The starting design is an antibody Fv modelled against the transcriptional coactivator p15 (PC4) from Marinitoga, or possibly one domain of it. All structures and binding outcomes here are model predictions rather than measurements.

Target sequence: MKEFDKNTREKVRIFIEEYAGKQLLHIRVFYQDLDGEWKPTKKGISLRLELAEKVLRGALDELKAGV

Starting design: VH: EVKLVESGGGLVQPGGSLSLSCAASGFTFKKYDMTWVRQPPGKALEWLALIRSKSKGETTEYSASVKGRFTISRDNSQSILYLQMNALRAEDSATYYCTRLFQKFQLSAYWGQGTTLTVSS VL: DIQMTQSPASLSVSVGETVTITCRATKNIGDDLAWYQQKQGRSPQLLVYAAEILVDGVPSRFSGSGSGTQFSLRINSLQSEDFGNYYCQHNHNKRITFGGGTKLEIK

Backbone model:
Amino acid sequence: MKEFDKNTREKVRIFIEEYAGKQLLHIRVFYQDLDGEWKPTKKGISLRLELAEKVLRGALDELKAGV
Amino acid sequence: EVKLVESGGGLVQPGGSLSLSCAASGFTFKKYDMTWVRQPPGKALEWLALIRSKSKGETTEYSASVKGRFTISRDNSQSILYLQMNALRAEDSATYYCTRLFQKFQLSAYWGQGTTLTVSS
Amino acid sequence: DIQMTQSPASLSVSVGETVTITCRATKNIGDDLAWYQQKQGRSPQLLVYAAEILVDGVPSRFSGSGSGTQFSLRINSLQSEDFGNYYCQHNHNKRITFGGGTKLEIK
């Protein structure tokens, strides 16, 4: 799992979860509640691995174009 | 293929004891939090106990309904989850399921087929 | 502690109808909510996790929605195989909570 601070109360988590032989890449915002537990939010995407590689490459290409 | 198989259910008298086991295969057992959930005939699902993965120290949690009477444990070398049940009561009669959580979502991803406990005189 | 209130407790409906089942938490739980289907004599089967992620192989007539404290499972154009019991689940503060269940019966 990779984890990045988004702001003081939120993190972006990147991880893979498997279910029924299918793997999804999750890029999702997690929020820390008052009890200290990190909970997922609606802010994020879940992609099959083959699509995820294309999307991430596209995102990197867009960042290069913007620099 | 992830597989969870419960066993050890049966008929027990009130006040008796019974140990359930859940044989796990198809995944790296020690990396996952595991739970026991029961369902009395015709009734809702009730969570009983949770034991965390090895890297989380295998710490445990219990519902109020079973705390002090039931003990969850795991054998990571054999990939077996256990539930030791003592001081059994009629209301403990149910089908007992073991479940495996997702690693990052705190939800039951996989369920066994269940094993049935009947507590009666 | 978080209470999970699931409604309705039962529904009697016809094939082809659309149903909505709700689950309400007493505290904000983010999106970490699952929906399960349990057919007579079987163990529960996961339908939806993270409130809205449909498990592969589950028919597209099922959808999950909601966030925070209010969640719904919707079944469009109900089929005969959809009858059974439905449960929501959340894990908070190292405790797992199920809703009380919804029995979906053929009318």

Numbering runs sequentially along each chain. Heavy CDR-H3 lies against the target strand carrying Phe15, Glu17, Glu18 and Tyr19. Light CDR-L1 and CDR-L3 meet the target between Asp35 and Lys42, while light Asp56 forms a salt bridge with target Lys22. Each design is compared with the running best, initially this one.

Is the predicted effect of light G30Y on affinity positive, negative, or null?

Result: Positive. Light Gly30, in CDR-L1, has no steady target contact. Tyrosine packs against target Tyr31 and hydrogen-bonds to it, while heavy Phe105 gains contact with target Phe30. A side chain here probably covers surface that glycine leaves bare. This design becomes the running best.

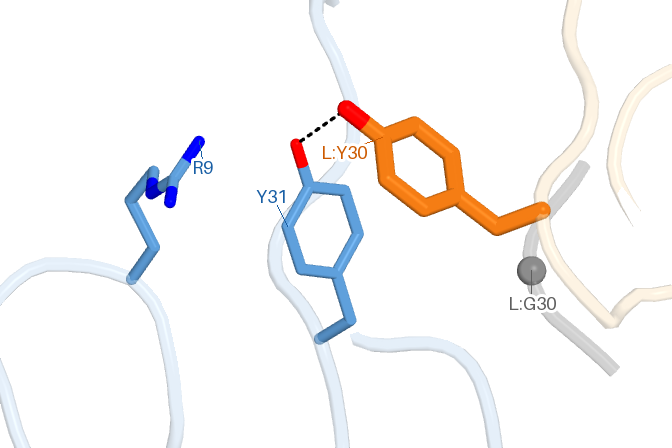
Light G30Y near target Arg9 and Tyr31, with the old binder laid onto the new pose; old side chains are gray, new ones orange and target residues blue. Here and below, any dashes link polar atoms that lie close in one sampled model; the text follows the consensus of the predictions, so the two can differ.

Is heavy A109S + light Y30L predicted to be enhancing, neutral, or detrimental for affinity?

Result: Strongly detrimental, with no confident pose. Before the change, heavy Ala109 packs on target Tyr19 and light Tyr30 engages target Tyr31. Serine adds polarity at a packing contact, and leucine removes a ring and its hydroxyl, but neither can be singled out. Both are dropped.

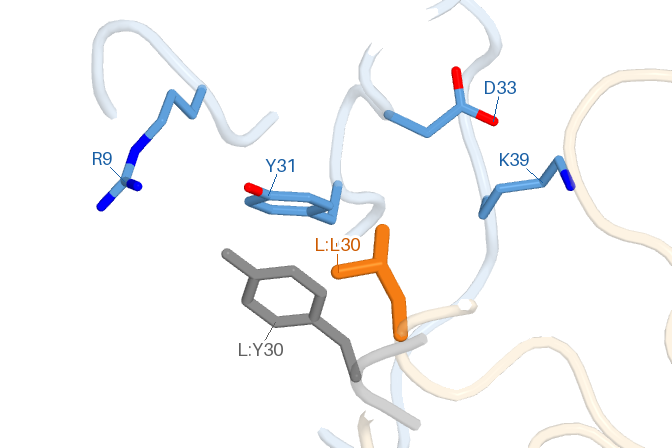
Light Y30L laid onto the earlier pose, near target Tyr31, Asp33 and Lys39.

Would the binder be expected to bind better or worse after heavy Q103K?

Result: Worse. This CDR-H3 position hydrogen-bonds to target Glu17 through the backbone with either residue, and lysine gains no salt bridge. Elsewhere, heavy Phe105 loses target Phe30, light Tyr30 loses its hydrogen bond to target Tyr31, and light Ala50 leaves target Thr41. The local contact does not explain these shifts. Glutamine stays.

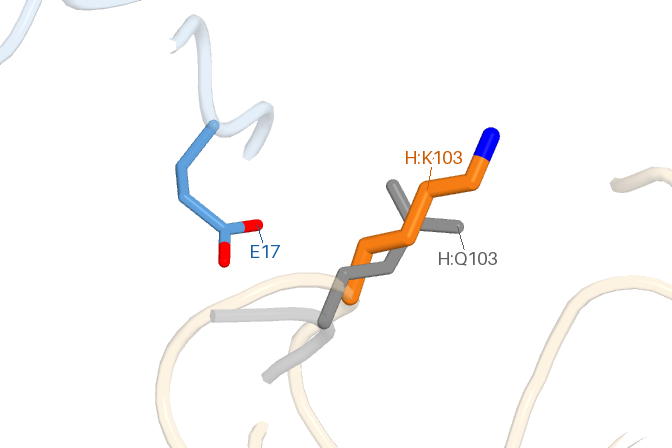
Heavy Q103K beside target Glu17.

Would heavy F102Y + light I53Q disrupt predicted binding?

Result: Yes, binding is predicted to weaken, and the pose is uncertain. In the running best, heavy Phe102 packs on target Glu17 and Tyr19, and light Ile53, in CDR-L2, on target Lys42. Both mutations add polar groups to nonpolar side chains, which may be costly if they find no partner. Neither is kept.

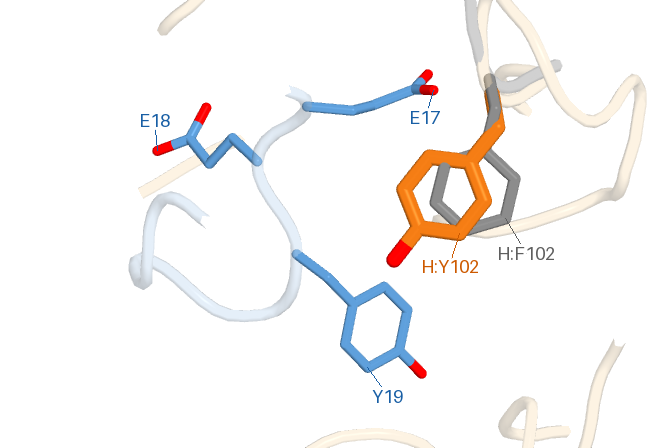
Heavy F102Y near target Glu17, Glu18 and Tyr19.

Is the modelled effect of heavy Q103K + light Y49E on affinity positive, negative, or null?

Result: Negative. Light Tyr49, a framework residue, only grazes target His26, Arg28 and Ser46, whereas glutamate forms a salt bridge with Arg28. Heavy Lys103 keeps the backbone bond to target Glu17. Despite some new packing, the heavy Phe105 contact with target Phe30 and the light Tyr30 hydrogen bond vanish, as with Q103K alone. The salt bridge does not rescue the design, which is set aside.

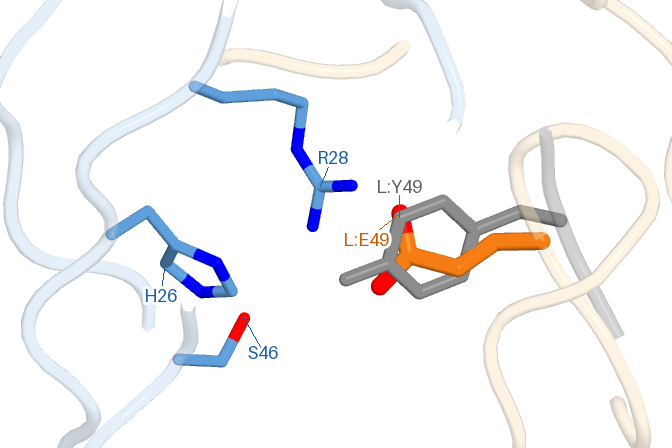
Light Y49E near target His26, Arg28 and Ser46.

How does heavy Y110I rate for predicted affinity: enhancing, neutral, or detrimental?

Result: Strongly detrimental, and the model cannot place the binder with confidence. Heavy Tyr110, at the end of CDR-H3, packs on target Tyr19 and hydrogen-bonds to target Glu18 and the backbone of Ala20. Isoleucine has neither the ring nor the hydroxyl, which probably explains the loss. Tyrosine stays.

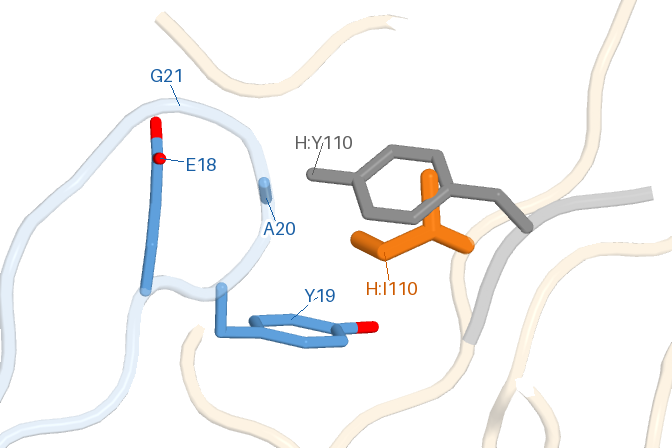
Heavy Y110I near target Glu18, Tyr19 and Ala20.

After light E52Y, should the binder bind better or worse?

Result: Worse, the model predicts. Light Glu52, in CDR-L2, both packs on target Lys42 and forms a salt bridge with it. Tyrosine preserves only the packing, suggesting that the charge matters. Light Tyr30 also trades its hydrogen bond for packing on target Asp33 and Lys39, among other shifts. Glutamate stays.

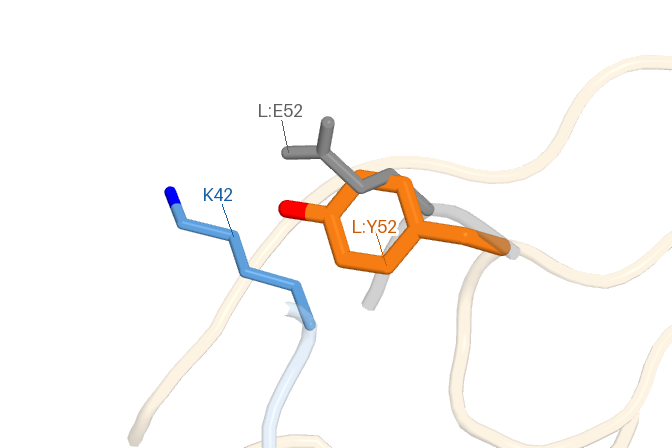
Light E52Y beside target Lys42.

Would heavy F105D + heavy Y110E be expected to disrupt binding?

Result: Yes, predicted binding falls sharply and no reliable pose emerges. Heavy Phe105 had been packing among target Phe15, His26, Phe30 and Pro40, a largely nonpolar patch likely to suit aspartate poorly. Glutamate at heavy 110 removes the tyrosine's ring and puts a like charge near target Glu18. Either could be responsible, and both are discarded.

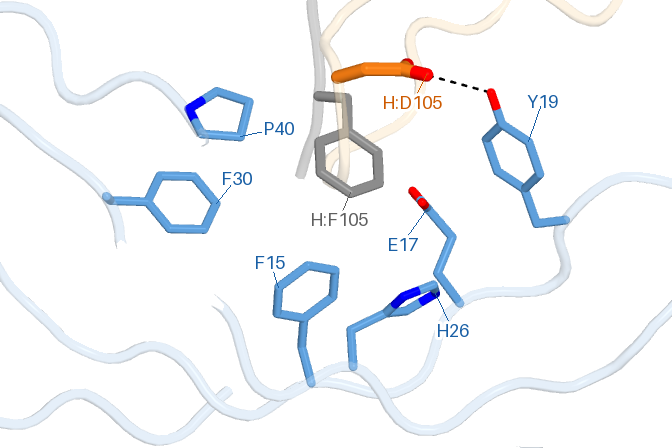
Heavy F105D near target Phe15, His26, Phe30 and Pro40.

Does light A50D + light I53Y have a positive, negative, or null effect on computed affinity?

Result: Strongly negative, with the binder's placement in doubt. In the running best, these CDR-L2 residues pack on the target, Ala50 on Thr41 and Ile53 on Lys42. Both replacements are larger and one is charged, so crowding or a buried charge is plausible, though unconfirmed. Neither is carried forward.

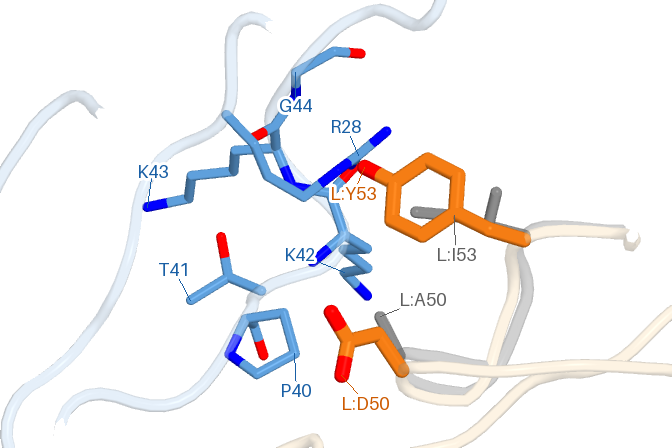
Light A50D + light I53Y laid onto the earlier pose, near target Arg28, Thr41 and Lys42.

Is light D32S + light I53V enhancing, neutral, or detrimental for modelled affinity?

Result: Enhancing. Light Asp32, in CDR-L1, gives up packing and a salt bridge with target Lys39, and serine hydrogen-bonds to target Tyr31 instead. Light His92 also bonds to Tyr31, while light Tyr30 loses its own bond. Light Val53 keeps target Lys42 and adds Arg28, and light Ala50 and Asp56 gain target Pro40 and Leu24, respectively. The smaller side chains may allow a closer fit, but the credit belongs to the pair. Both join the running best.

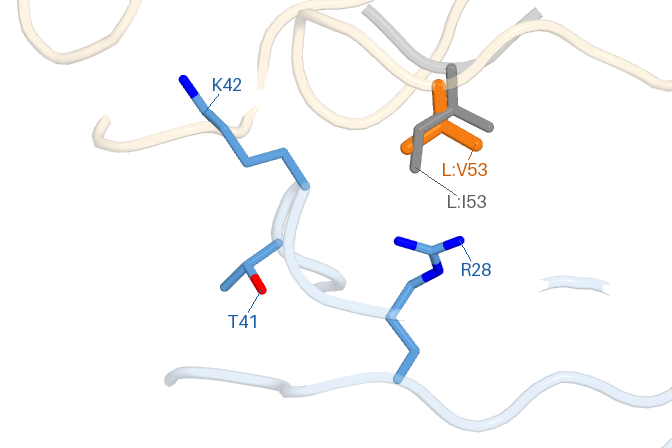
Light I53V near target Arg28, Thr41 and Lys42.

Would predicted binding be better or worse after heavy F105L?

Result: Better. Leucine keeps the packing on target Phe15 and Pro40, gives up His26 and Phe30, and gains a backbone hydrogen bond to target Glu17. Heavy Arg52 now forms a salt bridge with target Glu37, and heavy Gln106 bonds to the backbone of target Trp38, although light Ala50 leaves Pro40. A smaller nonpolar residue may let CDR-H3 settle more favorably. Leucine is carried forward.

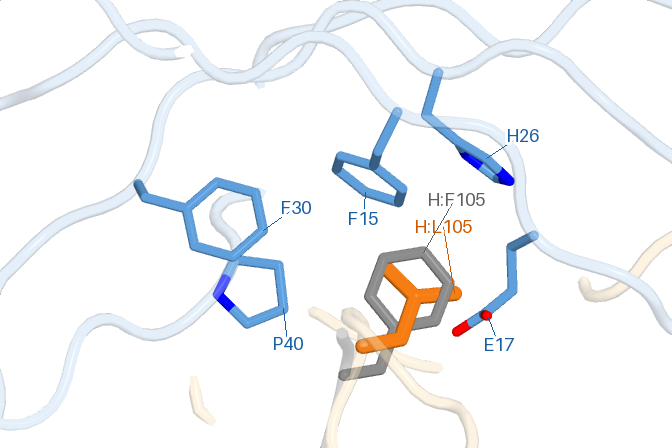
Heavy F105L near target Phe15, Glu17, His26, Phe30 and Pro40.

Would heavy Q103K disrupt predicted binding in this running best?

Result: No, predicted binding looks about the same. Position 103 keeps its backbone bond to target Glu17, though heavy Leu105 loses its own. The earlier penalty does not recur, so the effect seems to depend on the surrounding design. With nothing gained, glutamine stays.

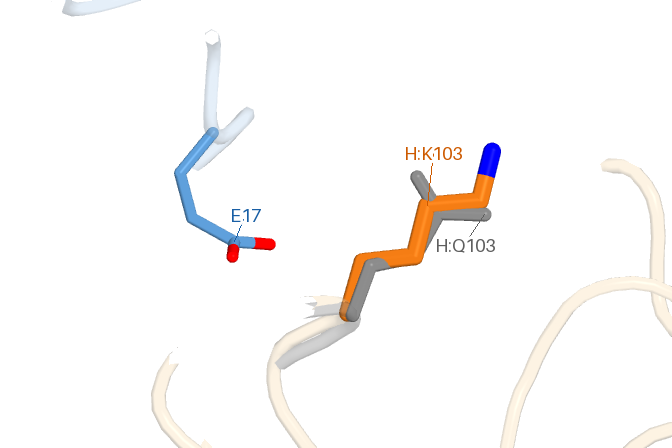
Heavy Q103K next to target Glu17.

Is the expected effect of light A50N + light N93R on affinity positive, negative, or null?

Result: Strongly negative. Light Asn50 keeps alanine's packing on target Thr41, bonds to its backbone and adds Pro40. In CDR-L3, light Arg93 trades asparagine's packing on target Leu34 for contacts with Asp35 and Glu37. Yet the heavy chain loses ground on the target: Arg52 parts from Glu37, Leu105 from Pro40 and Gln106 from Lys39. The light chain's gains may come at the heavy chain's expense. Both mutations are dropped.

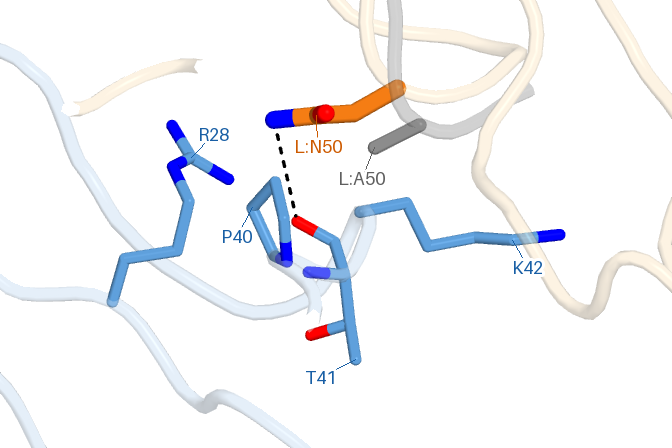
Light A50N near target Pro40, Thr41 and Lys42.

Is light N93G computed to be enhancing, neutral, or detrimental for affinity?

Result: Neutral. Light Asn93's packing on target Leu34 disappears, as does light His92's backbone bond to that residue. Glycine makes backbone hydrogen bonds to target Asp33 and Lys39, which may compensate. The running best keeps asparagine.

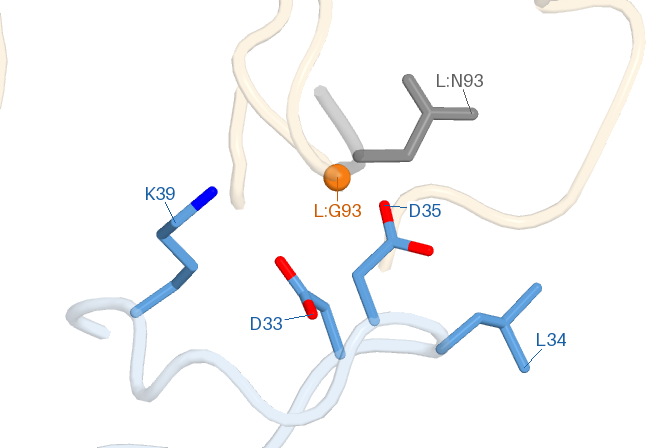
Light N93G near target Asp33, Leu34, Asp35 and Lys39.

Would the modelled binder bind better or worse after light V53L?

Result: Worse. Both residues pack on target Arg28 and Lys42, but light Asp56 loses contact with target Leu24. The longer leucine may hold CDR-L2 slightly away from the surface. Valine stays.

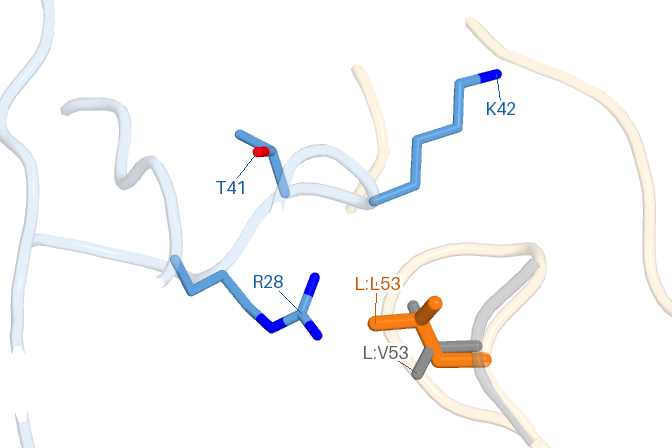
Light V53L near target Arg28, Thr41 and Lys42.

Would light Y30I disturb predicted binding?

Result: No, it is predicted to be about the same. Light Tyr30 now only packs on target Tyr31, and isoleucine does likewise. In this design, nonpolar bulk seems sufficient without a ring or hydroxyl. The running best retains tyrosine.

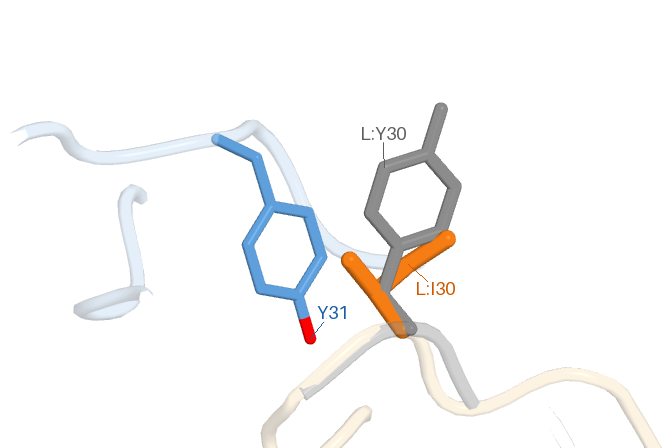
Light Y30I beside target Tyr31.

Is the predicted effect of light V53L + light I96W on affinity positive, negative, or null?

Result: Strongly negative. Light Leu53 again keeps target Arg28 and Lys42 while light Asp56 loses target Leu24. Light position 96, in CDR-L3, has no steady target contact with either residue. Since V53L alone costs less, tryptophan probably adds to the penalty, though the contacts do not show how. Neither is kept.

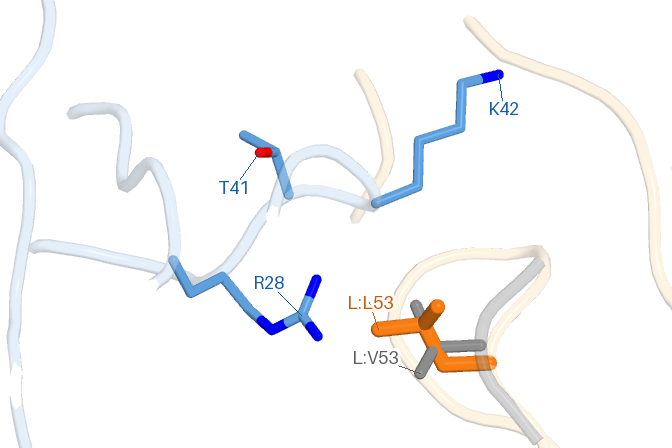
Light V53L with target Arg28, Thr41 and Lys42.

Is heavy K104Y + heavy L107F expected to be enhancing, neutral, or detrimental for affinity?

Result: Enhancing. Like the lysine, heavy Tyr104 packs on target Met1 and Phe15 and keeps a backbone bond to Glu17. Heavy position 107 makes no steady target contact before or after. Heavy Leu105 shifts its packing from target Pro40 to Glu17, and light Val53 leaves target Lys42. A ring may suit the nonpolar Met1 and Phe15 better, but the contacts do not settle which mutation helps. Both join the running best.

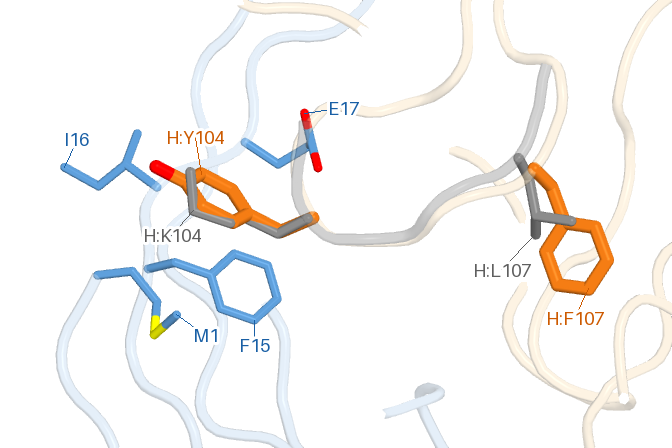
Heavy K104Y + heavy L107F near target Met1, Phe15 and Glu17.

This design is the best overall, with a confident modelled interface and far better predicted binding than the start. It carries heavy K104Y + F105L + L107F and light G30Y + D32S + I53V.

Final design: VH: EVKLVESGGGLVQPGGSLSLSCAASGFTFKKYDMTWVRQPPGKALEWLALIRSKSKGETTEYSASVKGRFTISRDNSQSILYLQMNALRAEDSATYYCTRLFQYLQFSAYWGQGTTLTVSS VL: DIQMTQSPASLSVSVGETVTITCRATKNIYDSLAWYQQKQGRSPQLLVYAAEVLVDGVPSRFSGSGSGTQFSLRINSLQSEDFGNYYCQHNHNKRITFGGGTKLEIK

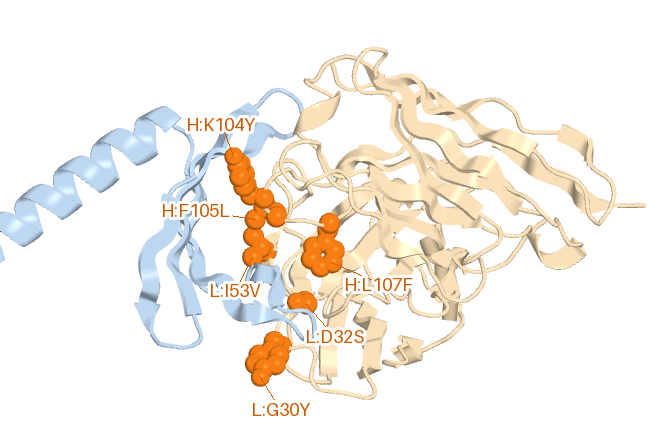
The final complex, with the target pale blue, the binder pale orange and side chains that differ from the start as orange spheres.

The predictions favor a binder whose CDR-H3 makes backbone hydrogen bonds to target Glu17 and covers the nearby nonpolar surface. Heavy Tyr110 has the clearest support, with its ring on target Tyr19 and its hydrogen bonds to Glu18 and Ala20. Heavy Phe102 and Ala109 complete the packing on Tyr19. Against target Phe15, leucine is preferred to phenylalanine at heavy 105, and tyrosine fits at heavy 104, though it is tested only with Phe107.

On the light chain, the predictions favor tyrosine or isoleucine at 30 against target Tyr31, glutamate at 52 to pair with target Lys42, and compact residues at 32 and 53, where serine and valine help as a pair. They argue against removing the heavy 110 tyrosine or the light 52 charge, lengthening light Val53 to leucine, and placing tryptophan at light 96. Designs that enlarge light Ala50 or put acids at heavy 105 and 110 also fare badly, although only paired mutations test these. A new salt bridge or hydrogen bond is no guarantee of better predicted binding when contacts elsewhere are lost.